User: How does this nanobody sit on its target, a phospholipase from Streptomycetaceae?

Target: MPRVTTPDHHTQDPHQHEHLPLPVPSHKGSVVLDIGAGNGALVIHANAVDDGLEIHISPAGRDEQRTHAAVRPRHLPDRTLFAAVITPLPAGSYTVWHQHGARHGTTVINDGQVSDYQWT

Starting design: AVQLQASGGGFVQPGGSLRLSCAASGFTSSSMVVGWFRQAPGKEREFVSAIITIAGSTYYADSVKGRFTISRDNSKNTVYLQMNSLRAEDTATYYCAAGNSISADPRKWSYWGQGTQVTVSS

Folding the sequences together gives this model.
């Protein structure tokens, strides 16, 4: 089963690639862990004003190969943070895109690691 | 500093259930990964499960998939491992760990708790 799939324009698992501003509560995943399989995770930190914003990324040099996730509230015991999360994500360099199509920045995803990216 | 305390181990018959808890304190990273490893006598420490706390994304070793569930209490800094359909081969000391990576390699994990014993026997 592909890690990053939806049958529509959302080919990713239910935690990612959502166009709707729906909370993503799926904490229960039965995803088989592929240790050393070449994937990491990306957390894109944003602010409350960004809630619902779809953030698109693509592998460096492959601008047409987009994946996306929405910024959503993430509830911690002492605070609420706003972030988009993309996992699993193949290791490599990625372009992060502005909503108007310009490049926002770049980031590197390392195998087995959770990488942080600041939207703001 | 991050401190992790695992608890909830015990004796159980095959087919039984246990729930382990990993209480975390001193953490400041919103991107923390919390995971469980286990070690049986004479064997290497083996990855069991992990959760990316901010995302809620979960990961499991093949040997426990469908039987174990990792989760987090949003109101506490506590991660749980619900272990169902326990088997003799699940007997081990279980350790919770934390870091910024998801890896079967224990050396990639920055923080470790004390272990809690799980014994599955007739």
């Amino acid at each position: 089963m592909p890690r990053v799939t939806t049958p529509d324009h959302h080919t990713q698992d239910p935690h990612q690639h959502e166009h709707l501003p729906l909370p993503v509560p799926s904490h229960k995943g039965s995803v088989v862990l592929d240790i050393g399989a070449g994937n990491g995770a990306l957390v894109i930190h944003a602010n409350a004003v960004d809630d619902g914003l779809e953030i698109h990324i693509s592998p460096a040099g492959r601008d047409e190969q987009r994946t996306h996730a929405a910024v959503r509230p993430r509830h911690l015991p002492d605070r609420t943070l706003f972030a988009a999360v993309i996992t699993p994500l193949p290791a490599g360099s990625y372009t992060v895109w502005h909503q108007h199509g310009a490049r926002h920045g770049t980031t590197v995803i390392n195998d087995g690691q959770v990488s942080d990216y600041q939207w703001t | 500093a991050v401190q992790l305390q695992a608890s909830g181990g015990g004796f159980v018959q095959p087919g039984g259930s246990l729930r382990l808890s990993c209480a975390a304190s001193g953490f400041t990273s919103s991107s923390m990964v919390v995971g469980w490893f286990r070690q049986a006598p004479g064997k290497e420490r083996e990855f069991v499960s992990a959760i990316i706390t901010i995302a809620g994304s979960t990961y499991y070793a093949d040997s426990v998939k469908g039987r174990f569930t990792i989760s987090r209490d949003n109101s506490k800094n506590t991660v749980y491992l619900q272990m169902n359909s326990l088997r003799a081969e699940d007997t081990a000391t279980y350790y919770c760990a934390a870091g910024n990576s998801i890896s079967a390699d224990p050396r990639k994990w920055s923080y470790w708790g004390q272990g809690t014993q799980v014994t599955v026997s007739s």

Model: All three binding loops take part. Numbering each chain sequentially, CDR1's S31 hydrogen-bonds to target D116, while binder V33 and I52 meet target V114. In CDR2, I54 rests against target V43 and R74, A55 against target V85, and Y59 against target L33, with a hydrogen bond to target T87. CDR3's N100 and I102 pair backbone to backbone with target V114 and G112, and the framework adds further contacts. All structures and outcomes here are computed rather than measured, so real binding may differ.

User: What does S57->I do to the binder's affinity?

Model: It raises predicted affinity, and this mutant becomes the working design. Serine in CDR2 only grazes target T87, whereas isoleucine packs against it, plausibly suiting the threonine's methyl group. The pose also shifts, bringing binder I102 against target G40.

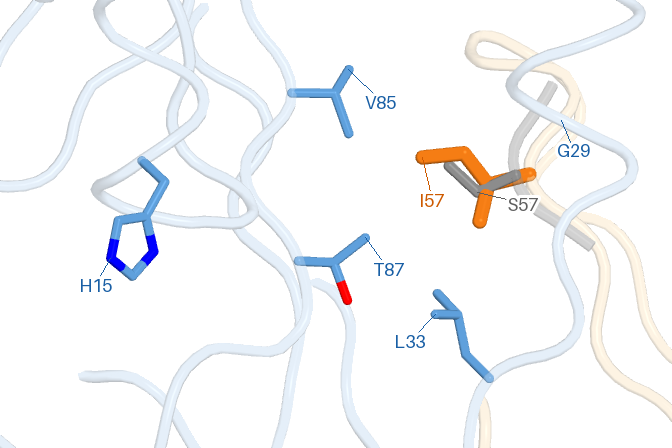
S57->I near target L33, V85 and T87, with the old side chain gray, the new one orange and target residues blue. Each close-up shows one of several predicted models, with close polar atoms joined by dashes; a bond that most other predictions lack is treated as absent in the text.

User: Is the I54->L version a better binder than the working design?

Model: No, it is predicted to be far poorer, so I54 stays. Leucine keeps the contact with target R74 but trades target V43 for L76 as the binder shifts. The two side chains are equal in size, which suggests that isoleucine's branching fits these target strands better.

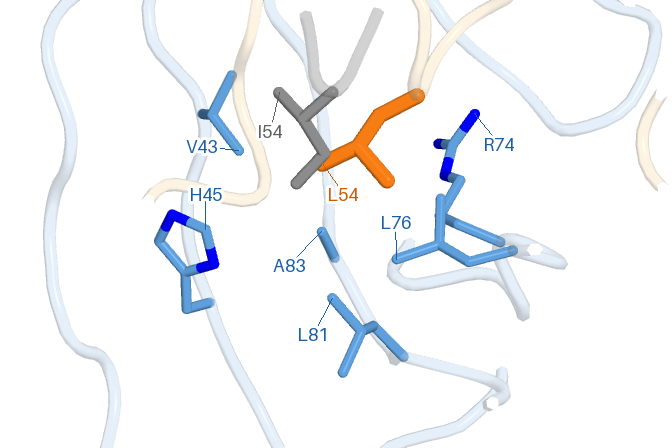
I54->L near target V43, R74 and L76.

User: Is binding impaired by I57->W/S103->T?

Model: Yes, severely in the prediction, and neither substitution is kept. Beforehand, binder I57 lies against target T87, and CDR3's S103 just brushes target I35 and G112. The mutant cannot be placed reliably. Tryptophan may be too bulky, but its effect cannot be separated from threonine's.

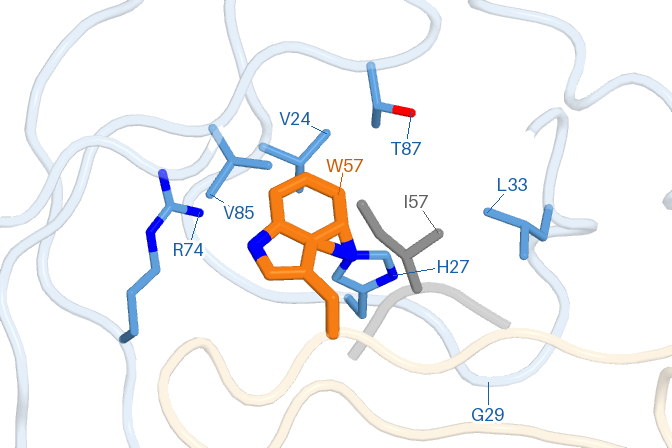
I57->W near target L33, V85 and T87.

User: If A55->Q were the only difference from the working design, would binding remain the same?

Model: No, it would be expected to fall sharply, so A55 stays. Alanine sets its methyl group against target V85, while glutamine leaves the binding arrangement uncertain. A long polar side chain probably fits badly against this hydrophobic spot.

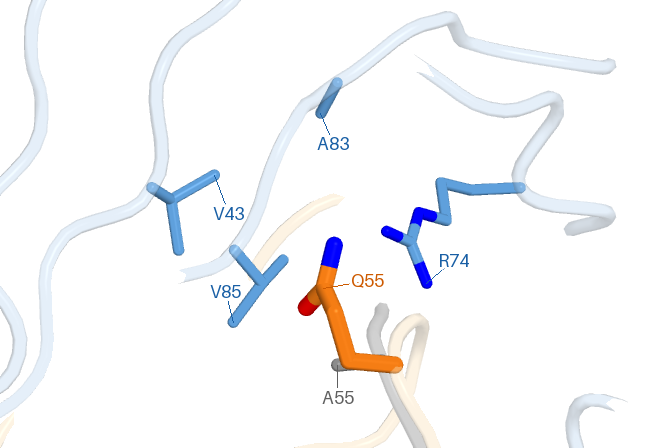
A55->Q laid onto the earlier pose, near target V43, A83 and V85.

User: Is I52->V likely to harm binding?

Model: Yes, a large loss is predicted, and isoleucine remains. It reaches from CDR2 to target V114, but the valine mutant has no dependable pose. Being one carbon smaller, valine may fail to fill that space.

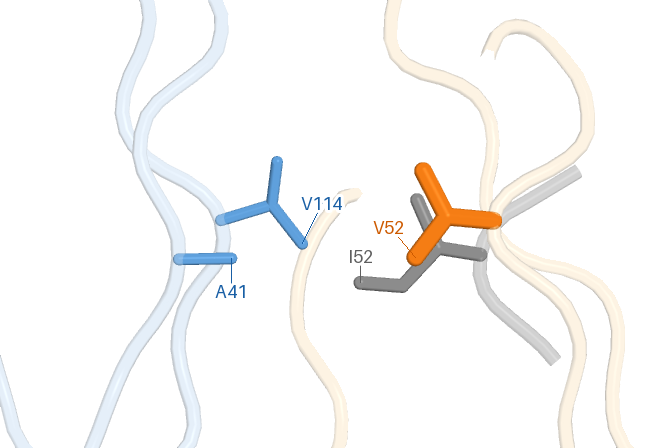
I52->V near target A41 and V114.

User: Does S31->L outperform the working design?

Model: No, its modelled binding is much weaker, so it is dropped. In the working design, S31 touches target V43 and hydrogen-bonds to target D116. Leucine's side chain cannot make that bond and would put hydrocarbon beside a carboxylate, which may explain why no convincing complex emerges.

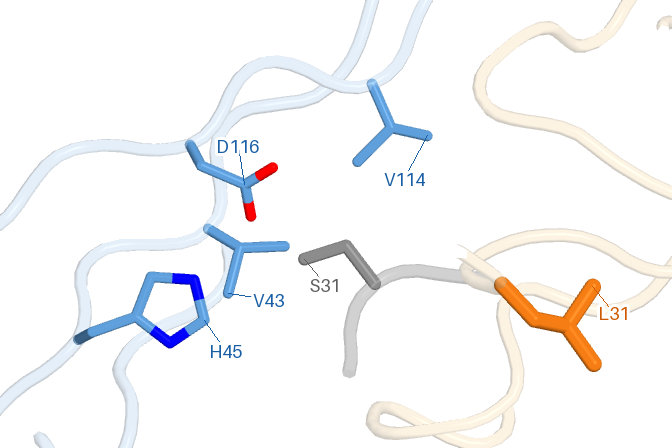
S31->L laid onto the earlier pose, near target V43, H45 and D116.

User: What does S31->L/N100->S do to affinity?

Model: It lowers predicted affinity greatly, leaving the working design unchanged. The hydroxyl facing target D116 is gone again, and the placement is again unreliable. Binder N100 bonds to target V114 through its backbone, which serine could in principle also do. Since S31->L is already so damaging alone, this says little about N100->S.

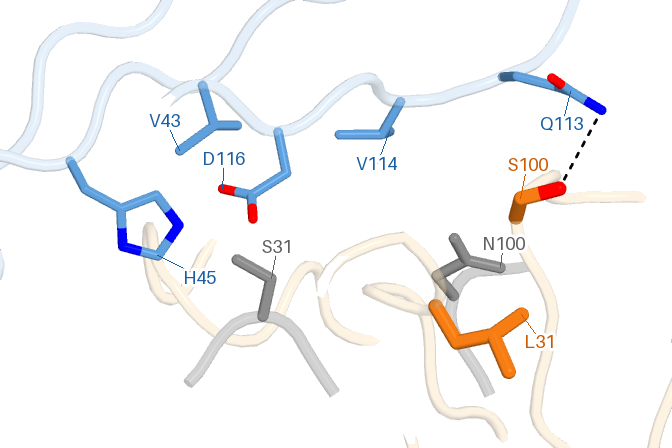
S31->L/N100->S near target V43, V114 and D116.

User: Is S31->Y/I57->F a better binder than the working design?

Model: No, it is computed to be much poorer and is set aside. Aromatic rings replace the serine facing target V43 and D116 and the isoleucine on target T87. Either might crowd the interface, but without a trustworthy pose the cause remains open.

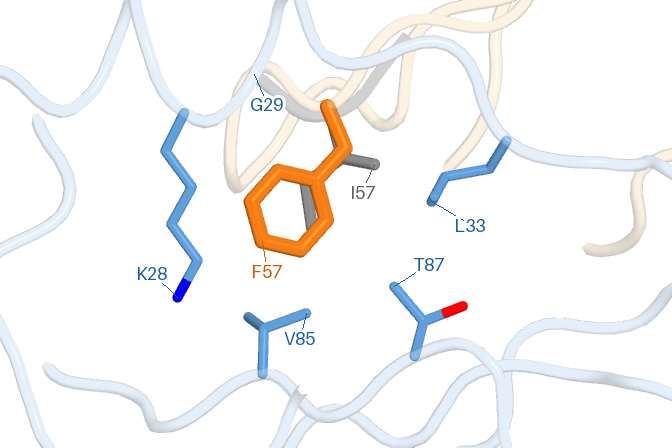
I57->F laid onto the earlier pose, near target L33, V85 and T87.

User: Is binding impaired by Y59->L/S101->N?

Model: Yes, predicted binding weakens, and the pair is not kept. Binder L59 retains tyrosine's contacts with target L33 and I35 but lacks its hydrogen bond to target T87. In CDR3, S101 hardly reaches target G112, whereas N101 lies against target Q113. The pose moves, and binder I102 loses its packing with target G40 and G112. Neither substitution can be blamed alone.

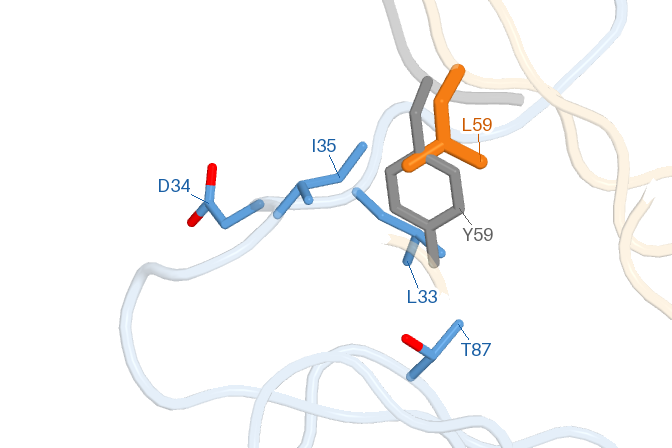
Y59->L near target L33, I35 and T87.

User: With S101->Y as the only change, would binding stay the same?

Model: No, it would be expected to increase, making this the working design. Tyrosine covers target G112 and Q113, where serine makes only a glancing contact, so its broad ring plausibly suits this surface.

As the binder resettles, its F47 meets target V31, and its I102 packs with target I35 instead of G40 and G112. Binder Y59 loses its hydrogen bond to target T87, so that bond appears dispensable.

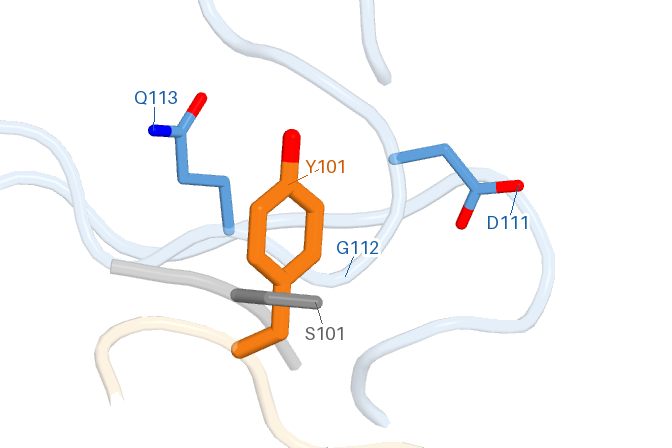
S101->Y near target D111, G112 and Q113.

User: Is V33->W/N100->V likely to be harmful?

Model: Yes, very harmful to predicted binding, so both are discarded. Both original residues engage target V114, V33 by packing and N100 through its backbone. The mutant's position is unresolved. Tryptophan might overfill the space, or valine might alter CDR3's shape.

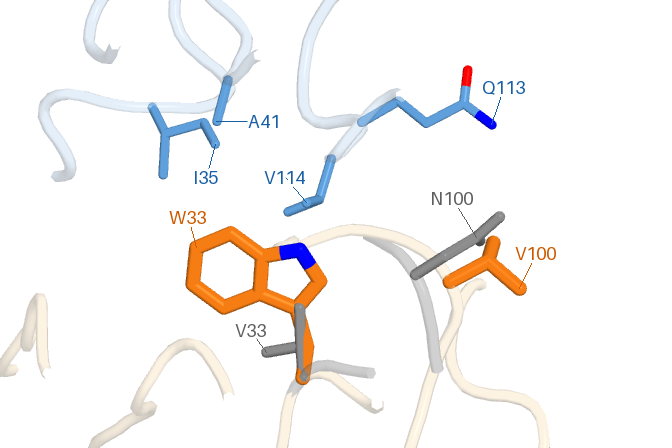
V33->W/N100->V laid onto the earlier pose, near target I35, Q113 and V114.

User: Does S31->D/Y101->L outperform the working design?

Model: No, it falls far behind in modelled binding and is not adopted. No reliable pose shows why. Aspartate could repel target D116, serine's hydrogen-bond partner, while leucine removes the ring lying on target G112 and Q113. Either or both may matter.

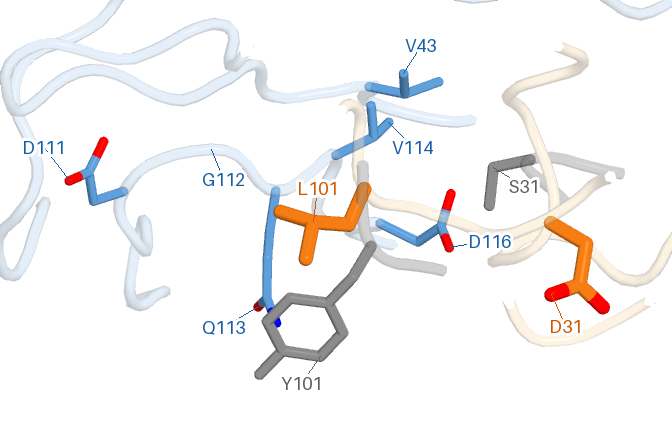
S31->D/Y101->L near target G112, Q113 and D116.

User: What does I52->L/P106->S do to affinity?

Model: It raises predicted affinity, and both substitutions join the working design. Leucine meets target V114 as isoleucine does, and CDR3 position 106 has no lasting target contact before or after. The pose adjusts, with binder V33 easing off target V114 and binder D62 leaving target V32. These contacts do not explain the gain, and neither substitution can take sole credit.

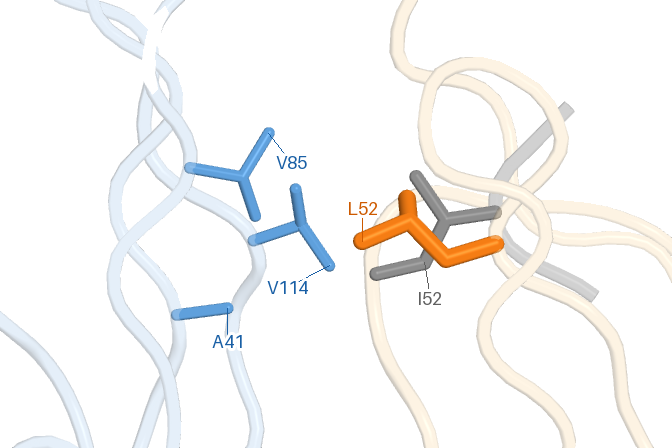
I52->L near target A41, V85 and V114.

User: Is the T58->W version a better binder?

Model: No, it is predicted to be poorer, so T58 stays. This CDR2 threonine makes no consistent target contact, while tryptophan reaches target K28 and the pose shifts. The added contact does not explain the loss, though the shift might worsen the fit elsewhere.

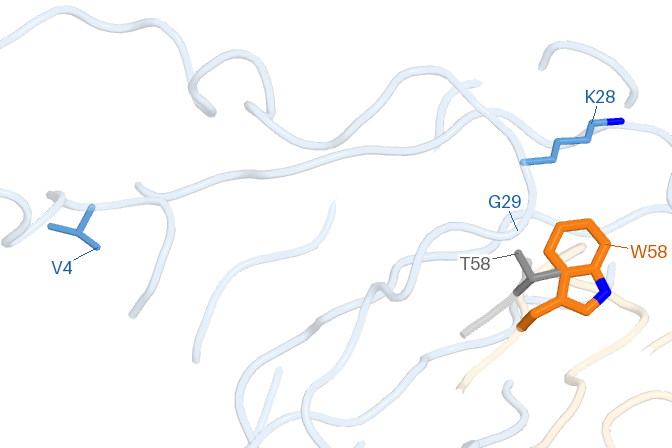
T58->W near target V4, K28 and G29.

User: Is binding impaired by V33->N?

Model: Yes, computed binding drops steeply, and valine is retained. Binder V33 now only skims target V114, yet the asparagine mutant finds no clear placement. So light a contact hardly accounts for this. Perhaps valine also supports the surrounding loops.

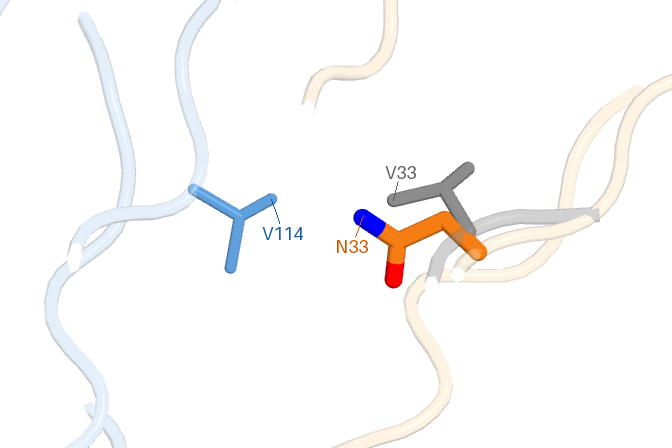
V33->N laid onto the earlier pose, near target V114.

User: Which design ranks highest overall?

Model: The one carrying I52->L/S57->I/S101->Y/P106->S. It is predicted to bind far better than the start, with a confidently modelled interface.

Its sequence: AVQLQASGGGFVQPGGSLRLSCAASGFTSSSMVVGWFRQAPGKEREFVSAILTIAGITYYADSVKGRFTISRDNSKNTVYLQMNSLRAEDTATYYCAAGNYISADSRKWSYWGQGTQVTVSS

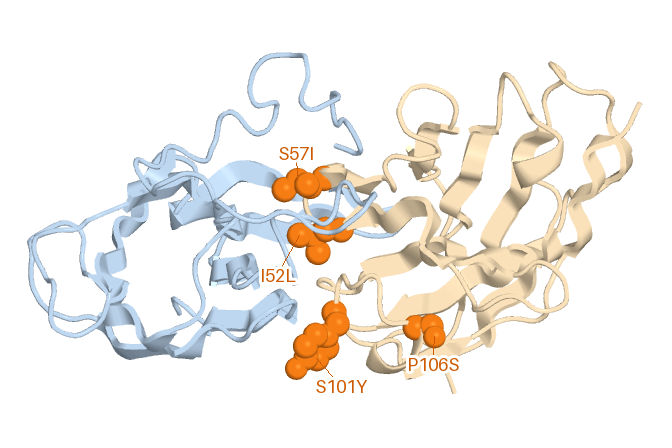
The whole final complex, with the target pale blue, the binder pale orange and side chains that differ from the start as orange spheres.

User: What does this target want from a binder?

Model: The predictions favor closely fitted nonpolar side chains on the target's strands: binder L52 on target V114, I54 on target V43 and R74, and A55 on target V85. They also favor binder V33 and I57, although neither is a main contact in the final pose.

Around that patch, they favor a small hydroxyl at binder 31, which in the final design bonds to target H45 and D116, and tyrosine at binder 101 over target G112 and Q113. Binder N100 and I102 supply backbone bonds to target V114 and G112, while binder Y59 and I102 cover target I35.

On the binder, the predictions argue against shrinking 52, moving the branch at 54, or placing leucine at 31, asparagine at 33, glutamine at 55 or tryptophan at 58. Aromatics at 31, 33 and 57 and aspartate at 31 also look risky, though that evidence comes only from paired substitutions.